The target is a CARD domain-containing protein from Pseudocrenilabrinae, possibly a single domain of it.

Target sequence: FAGASVAKNHFVDERRSKLIQRVSNITPILDDLLQKDFIDEEVYADIRAHKTSQEKMRNLLSHIVKDGDTSKEAFYQVLRKHQKMLIENLIQNSTK

Starting nanobody, numbered sequentially along the chain: EVQLVESGGGLVQAGGSLRLSCVASGITLSKIAVAWYRQPPGNERDWVATIHLDYIVYADSVKGRFTVSRDNAKNTLYLQMNSLEPEDTATYYCWDTDNYIWGQGTLVTVSS

The predicted pose of the binder on its target:
Amino acid sequence: FAGASVAKNHFVDERRSKLIQRVSNITPILDDLLQKDFIDEEVYADIRAHKTSQEKMRNLLSHIVKDGDTSKEAFYQVLRKHQKMLIENLIQNSTK
Amino acid sequence: EVQLVESGGGLVQAGGSLRLSCVASGITLSKIAVAWYRQPPGNERDWVATIHLDYIVYADSVKGRFTVSRDNAKNTLYLQMNSLEPEDTATYYCWDTDNYIWGQGTLVTVSS
Repeated sequence: FAGASVAKNHFVDERRSKLIQRVSNITPILDDLLQKDFIDEEVYADIRAHKTSQEKMRNLLSHIVKDGDTSKEAFYQVLRKHQKMLIENLIQNSTK
Repeated sequence: EVQLVESGGGLVQAGGSLRLSCVASGITLSKIAVAWYRQPPGNERDWVATIHLDYIVYADSVKGRFTVSRDNAKNTLYLQMNSLEPEDTATYYCWDTDNYIWGQGTLVTVSS
């Protein structure tokens, strides 16, 4: 067991501001979360009604965090699918 | 063909420890995100912990008690469970998040 770094909090909590700032294409992420039943149609429509990607992400994170650790992990995996390079960069550069 | 096989479950008294193993074939565990989930009797599967690259994270309910590790030479993921409580009773699964493959599960029963 060498080289592993144990996060104090879940990735989506620790990287909240970076996710808000750097994730610009939210729609594929929302589609995937809806398909997986982690958000419902009402939440999906509400998030899409916001004008900026920052507000969309802010509101999405608010829903995800309220639903608990299993929802945070589901969101992390959807982020990895659609934003792989960004997510790997944020993991490797955790001290920045 | 990707396969994940969990083992190491059993009956243990509260306060005790168990170490679960998940042996993978058809994939290299160090190159993917792999997670532990558990399904308490009559309930849905809950996320327990994830390891991806050099990133490890735990659900709040297990922090400080459970430890994930990976042996790359054996292509095996471990879950060391300490200070077990009756609420930890569940079937434990490893999960390949990239290929959407579950193992068959290993039952852990914690008696009071």

All structures here are computed, and every effect on binding reflects a prediction model's judgment of the interface, with nothing measured.

The first round puts aspartate in place of the nanobody's Tyr58, a CDR2 residue resting against the target's Val6. The variant scores level with the baseline, so the starting design stays. Asp58 only grazes Val6, and CDR2 loses its backbone hydrogen bonds to the target's Ser5, apparently at little cost.

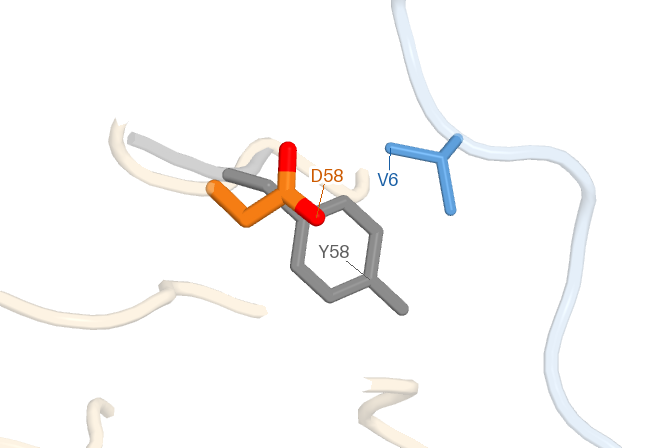
Aspartate in place of Tyr58 near Val6, with the old side chain gray, the new one orange and target residues blue. The close-ups each come from a single predicted structure, whose polar contacts are dashed; a bond that most other predictions lack is treated as absent in the text.

Next comes arginine in place of the same Tyr58. Predicted binding is again about the same, and tyrosine stays. Arg58 also scarcely reaches the target's Val6. With either charge tolerated, that contact probably contributes little.

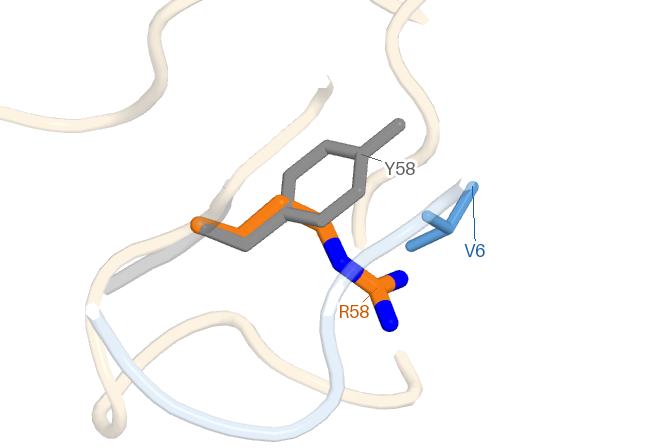
Arginine in place of Tyr58, with the target's Val6.

Two substitutions follow: asparagine in place of Ala33 in CDR1, and serine in place of Tyr55 in CDR2. Ala33 just brushes the target's Arg80, while Tyr55 lies against the target's Ala7, Phe11 and Ile91 and hydrogen-bonds to the Phe11 backbone. The pair ranks far worse and yields no reliable pose. Serine could neither fill that hydrophobic site nor reach as far, though Asn33 may share the blame.

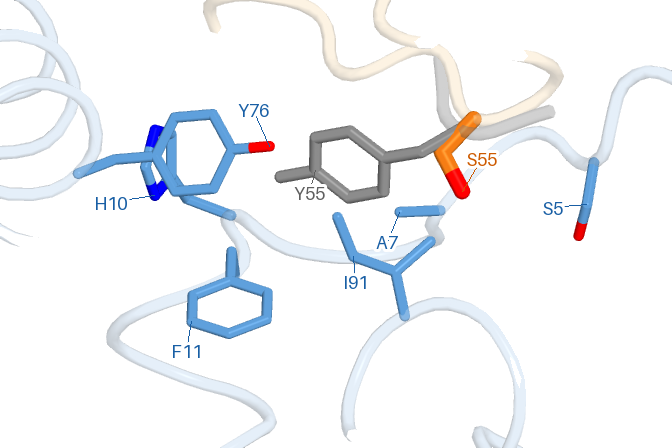
Serine in place of Tyr55, laid onto the baseline pose, with target residues including Ala7, Phe11 and Ile91.

The fourth round tries proline in place of Thr50, a CDR2 residue hydrogen-bonded to the target's Glu73. The predicted effect is strongly negative, and the complex cannot be placed with confidence. Proline lacks the hydroxyl and may also distort the strand.

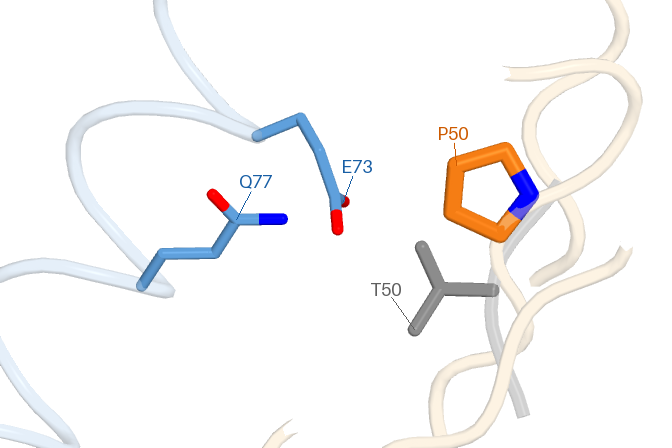
Proline in place of Thr50, with the target's Glu73 and Gln77.

Glycine in place of Asp98 alters a CDR3 residue that forms a salt bridge with the target's Arg80. The variant ranks about the same and is not kept. Gly98 makes no steady contact, so the bridge seems dispensable in this baseline.

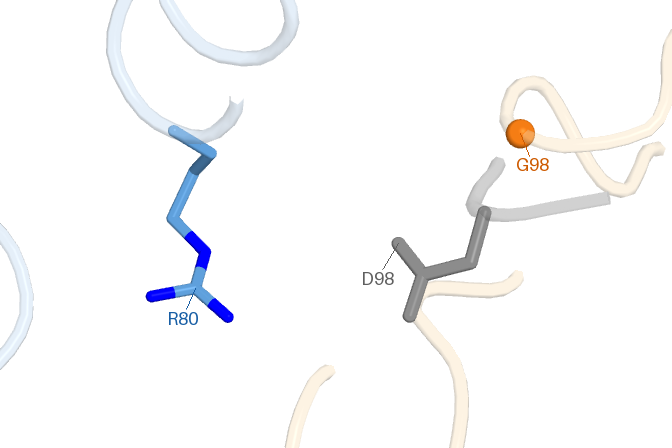
Glycine in place of Asp98, with the target's Arg80.

The sixth round combines methionine in place of Thr50, the partner of the target's Glu73, with aspartate in place of Tyr55, whose ring meets the target's Phe11 and Ile91. Predicted binding is much weaker, with no dependable pose. Either the loss of the threonine hydroxyl or a charge in a hydrophobic site could account for it.

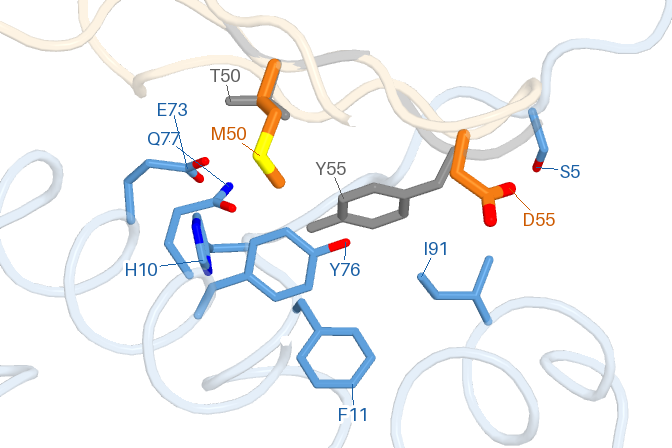
Aspartate in place of Tyr55 and methionine in place of Thr50, laid onto the baseline pose, with target residues including Phe11, Glu73 and Ile91.

Threonine in place of Ala33 enlarges the residue that brushes the target's Arg80. This substitution is expected to enhance affinity and becomes the baseline. Thr33 both presses against Arg80 and hydrogen-bonds to it, which likely outweighs the hydrogen bonds that the nanobody's His52 and Tyr55 lose.

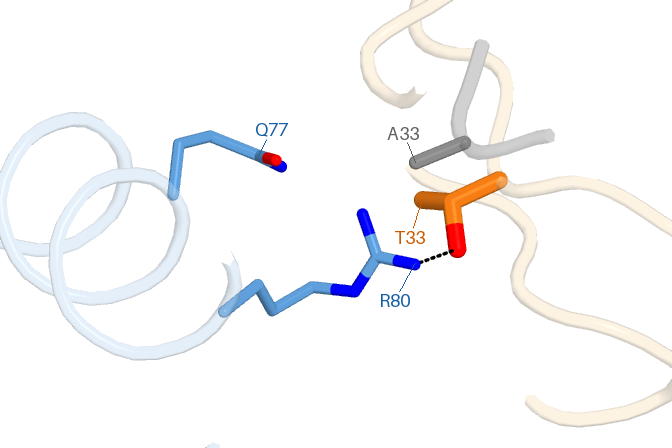
Threonine in place of Ala33, with the target's Gln77 and Arg80.

The eighth round brings serine in place of Thr33, threonine in place of Val34, and phenylalanine in place of His52. Beforehand, Thr33 engages the target's Arg80, Val34 has no steady contact, and His52 in CDR2 touches the target's Ile91. The variant scores far above the baseline and replaces it.

Ser33 stays against Arg80 and hydrogen-bonds to the target's Tyr76, while Thr34 remains off the interface. Phe52 spreads across the target's Arg80, Glu88 and Ile91. The nanobody's Tyr37 and Leu53 also gain contacts, with the target's Gln77 and Gln92 respectively. A nonpolar ring plausibly suits Ile91 and the aliphatic stems of its charged neighbors, but the substitutions cannot be credited separately.

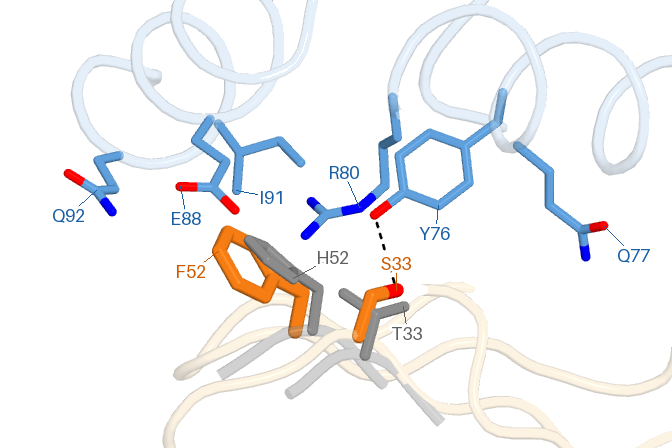
Phenylalanine in place of His52 and serine in place of Thr33, with target residues including Tyr76, Arg80, Glu88 and Ile91.

In CDR3, serine goes in place of Thr97, which leans on the target's Gln77, and histidine in place of Tyr100, which skims the target's Gln77 and Lys81. The predicted effect is sharply negative, leaving no trustworthy pose. Losing the threonine methyl may loosen the packing, although His100 could also be responsible.

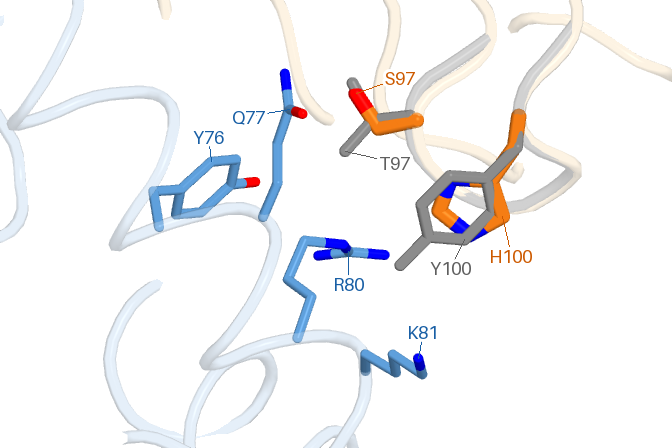
Serine in place of Thr97 and histidine in place of Tyr100, laid onto the baseline pose, with the target's Tyr76, Gln77, Arg80 and Lys81.

Threonine in place of Ile32 changes a CDR1 residue with no steady target contact. Predicted binding is essentially unchanged, and isoleucine stays. Thr32 makes no steady contact either.

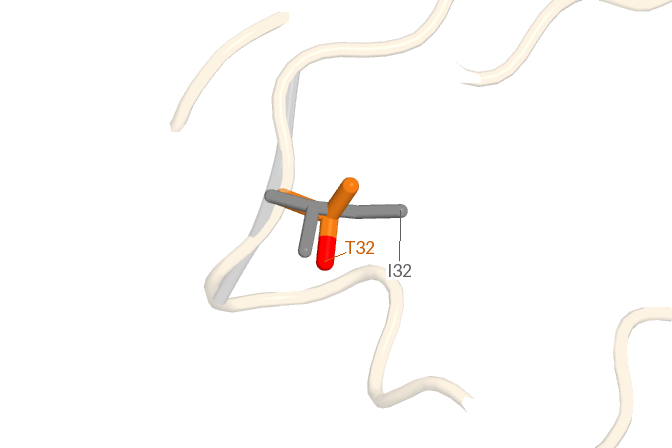
Threonine in place of Ile32, with no target residue near enough to draw.

The eleventh round pairs alanine in place of Val57, a CDR2 residue touching the target's Ala7, with glutamine in place of Tyr100, which skims the target's Gln77 and Lys81. The variant ranks better, and both substitutions are carried forward. Ala57 settles against the target's His10, while Gln100 only grazes Lys81. The nanobody's Tyr55 now meets the target's Tyr76, and Tyr58 meets Ala7. A smaller residue at 57 may let CDR2 seat differently, though neither substitution is tested alone.

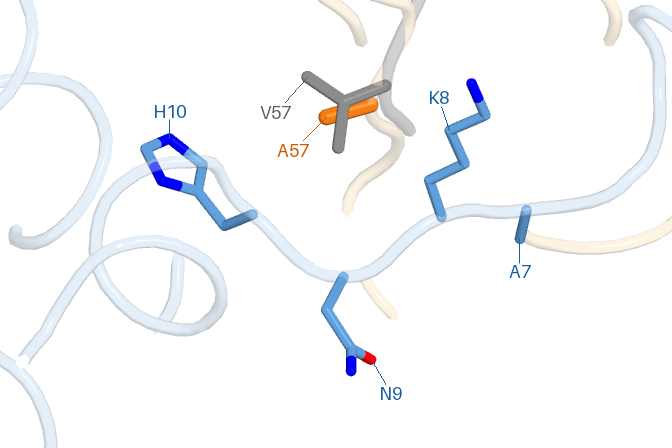
Alanine in place of Val57, with the target's Ala7, Lys8, Asn9 and His10.

Next are phenylalanine in place of Asp54, now without a steady contact, and leucine in place of Tyr55, which packs among the target's Phe11, Tyr76 and Ile91 and hydrogen-bonds to the Phe11 backbone. The pair is expected to reduce affinity greatly, and its pose is uncertain. Leucine is hydrophobic but lacks the ring and hydroxyl, which may both matter. Phe54 could also disturb the loop.

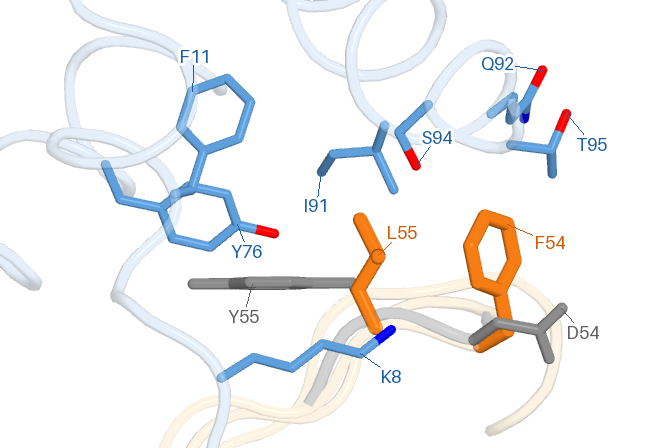
Leucine in place of Tyr55 and phenylalanine in place of Asp54, laid onto the baseline pose, with target residues including Phe11, Tyr76 and Ile91.

The thirteenth round places tryptophan in place of Tyr58, asparagine in place of Trp95, and tyrosine in place of Asp98. Tyr58 touches the target's Ala7, Trp95 in CDR3 packs against and hydrogen-bonds to the target's Gln77, and Asp98 pairs with the target's Arg80. This variant scores far below the baseline, without a credible pose. Removing the broad indole is one plausible cause, and removing the salt bridge is another.

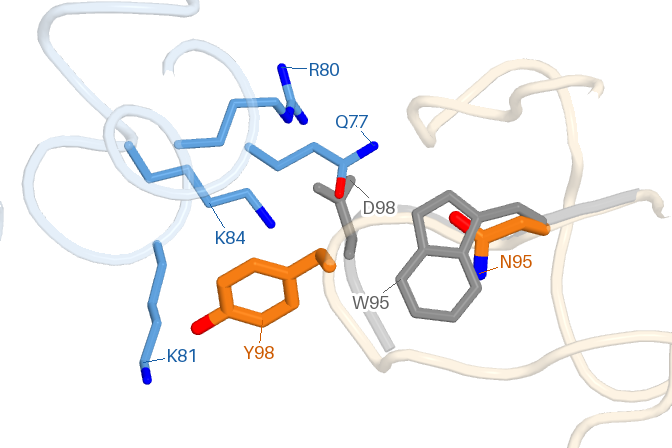
Tyrosine in place of Asp98 and asparagine in place of Trp95, laid onto the baseline pose, with the target's Gln77, Arg80, Lys81 and Lys84.

Another set has tyrosine in place of Phe52, arginine in place of Ala57, and alanine in place of Thr97. On the target, Phe52 covers Arg80, Glu88 and Ile91, Ala57 meets His10, and Thr97 meets Gln77. The variant ranks much worse, and its pose shifts.

Tyr52 hydrogen-bonds to the target's Glu88 but leaves Arg80. Arg57 reaches the target's Asn9 and forms a salt bridge with its Glu14, while Ala97 hardly touches Gln77. The nanobody's Ser33 and Tyr37 lose their hydrogen bonds, so the new polar contacts seem not to repay the disrupted fit.

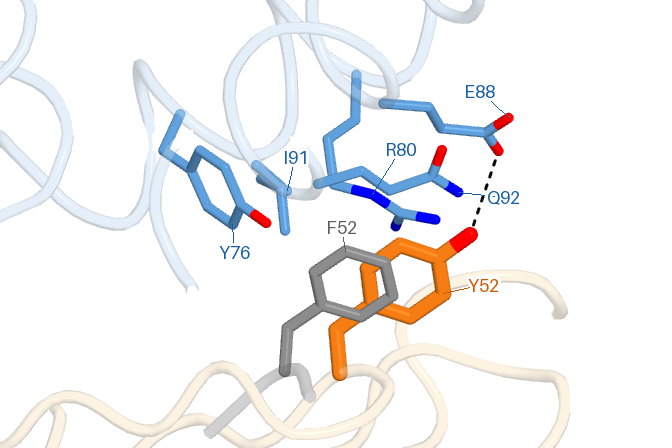
Tyrosine in place of Phe52, with target residues including Arg80, Glu88 and Ile91.

Glutamine in place of Asp98 neutralizes a residue that bridges to the target's Arg80 and also lies near the target's like-charged Glu88. Predicted binding is far weaker, and no pose is convincing. Since glycine was tolerated in the starting design, the bridge may matter more in this baseline, or the longer side chain may fit poorly.

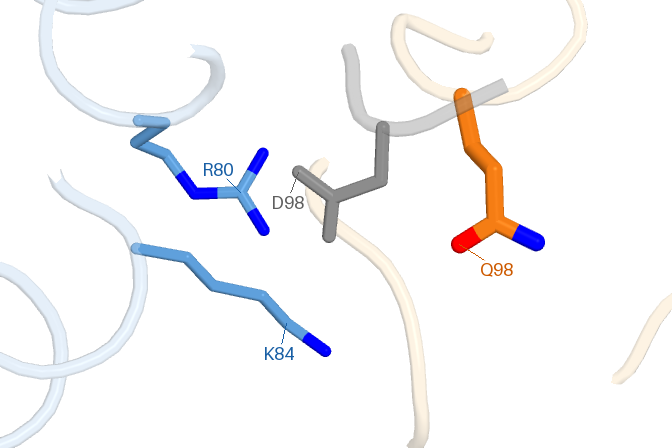
Glutamine in place of Asp98, with the target's Arg80 and Lys84.

Glutamate in place of Asp98 keeps the charge facing the target's Arg80 and adds a methylene. The predicted effect is negative, though milder than with glutamine. Glu98 bridges to both Arg80 and the target's Lys84 but remains near Glu88, and the nanobody's Tyr58 loses the target's Ala7. Charge appears to help here and extra length to hurt, even with an added salt bridge.

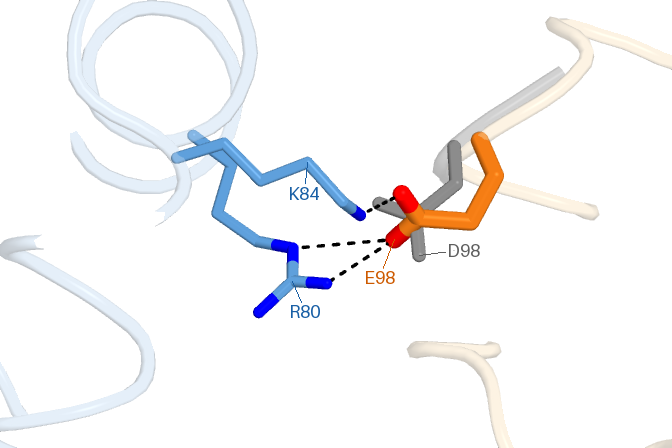
Glutamate in place of Asp98, with the target's Arg80 and Lys84.

The seventeenth round tries isoleucine in place of Thr97, against the target's Gln77. It scores on a par with the baseline, and threonine stays. Ile97 preserves the contact, suggesting that branched bulk matters more than the hydroxyl. Elsewhere in the nanobody, Thr50 gains packing while Trp47 loses some contacts.

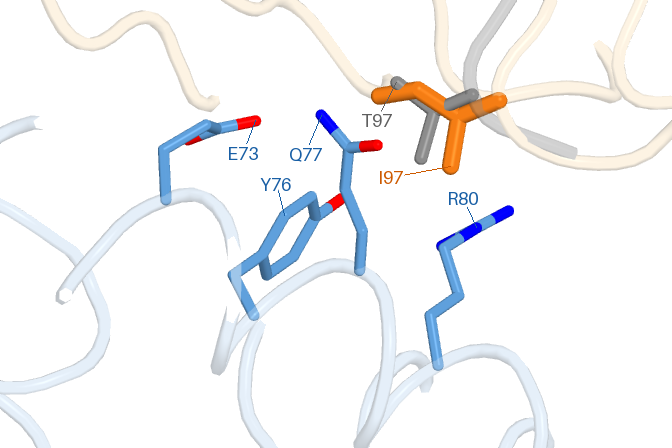
Isoleucine in place of Thr97, with the target's Glu73, Tyr76, Gln77 and Arg80.

Threonine in place of Ser33 comes with tryptophan in place of Phe52. Both old residues touch the target's Arg80, with Ser33 also bonded to its Tyr76 and Phe52 reaching its Glu88 and Ile91. The pair ranks far worse and gives no secure pose. Thr33 was favorable alongside His52, so crowding by tryptophan, alone or with threonine, is a reasonable guess.

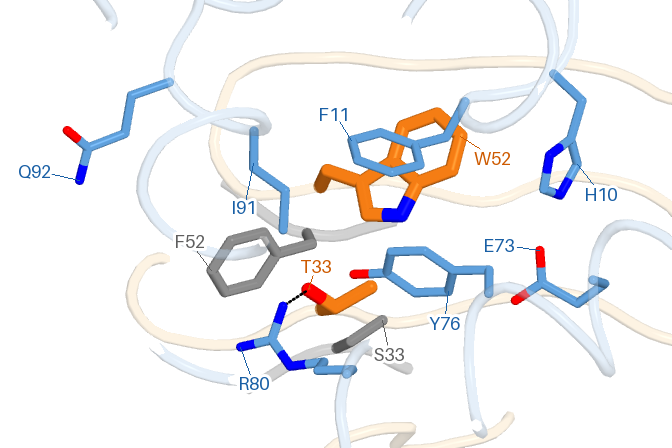
Tryptophan in place of Phe52 and threonine in place of Ser33, with target residues including Tyr76, Arg80 and Ile91.

The best design is the baseline from round eleven, carrying Ser33, Thr34, Phe52, Ala57 and Gln100. It ranks far better than the start, and its interface is predicted with confidence.

Final sequence: EVQLVESGGGLVQAGGSLRLSCVASGITLSKISTAWYRQPPGNERDWVATIFLDYIAYADSVKGRFTVSRDNAKNTLYLQMNSLEPEDTATYYCWDTDNQIWGQGTLVTVSS

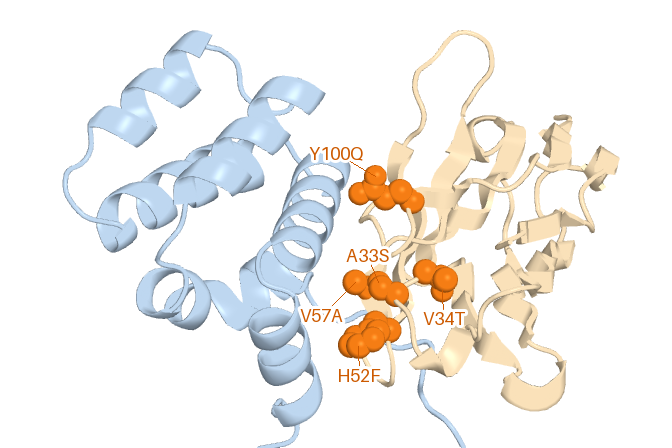
The final complex, with the target pale blue, the nanobody pale orange and side chains that differ from the start as orange spheres.

Against this target, the predictions favor aromatic cover around its Ile91: the nanobody's Phe52 toward Arg80 and Glu88, and Tyr55 toward Phe11 and Tyr76. Small residues accompany them, with Ser33 bonded to the target's Tyr76 and Ala57 beside its His10. The nanobody's Trp47 and Thr50 hydrogen-bond to the target's Glu73, while Tyr37, Trp95 and a branched residue at 97 surround its Gln77. In the improved design, the short acid Asp98 is the preferred partner for the target's Arg80. Nanobody positions 32 and 58 tolerate the single substitutions tried.

The predictions argue against proline at 50 and against longer side chains at 98. They also disfavor replacing Tyr55 or Trp95, enlarging Phe52 and shrinking Thr97, although that evidence comes only from combined substitutions. Added hydrogen bonds or salt bridges do not by themselves improve predicted binding, and preserving the close fit appears to count for more.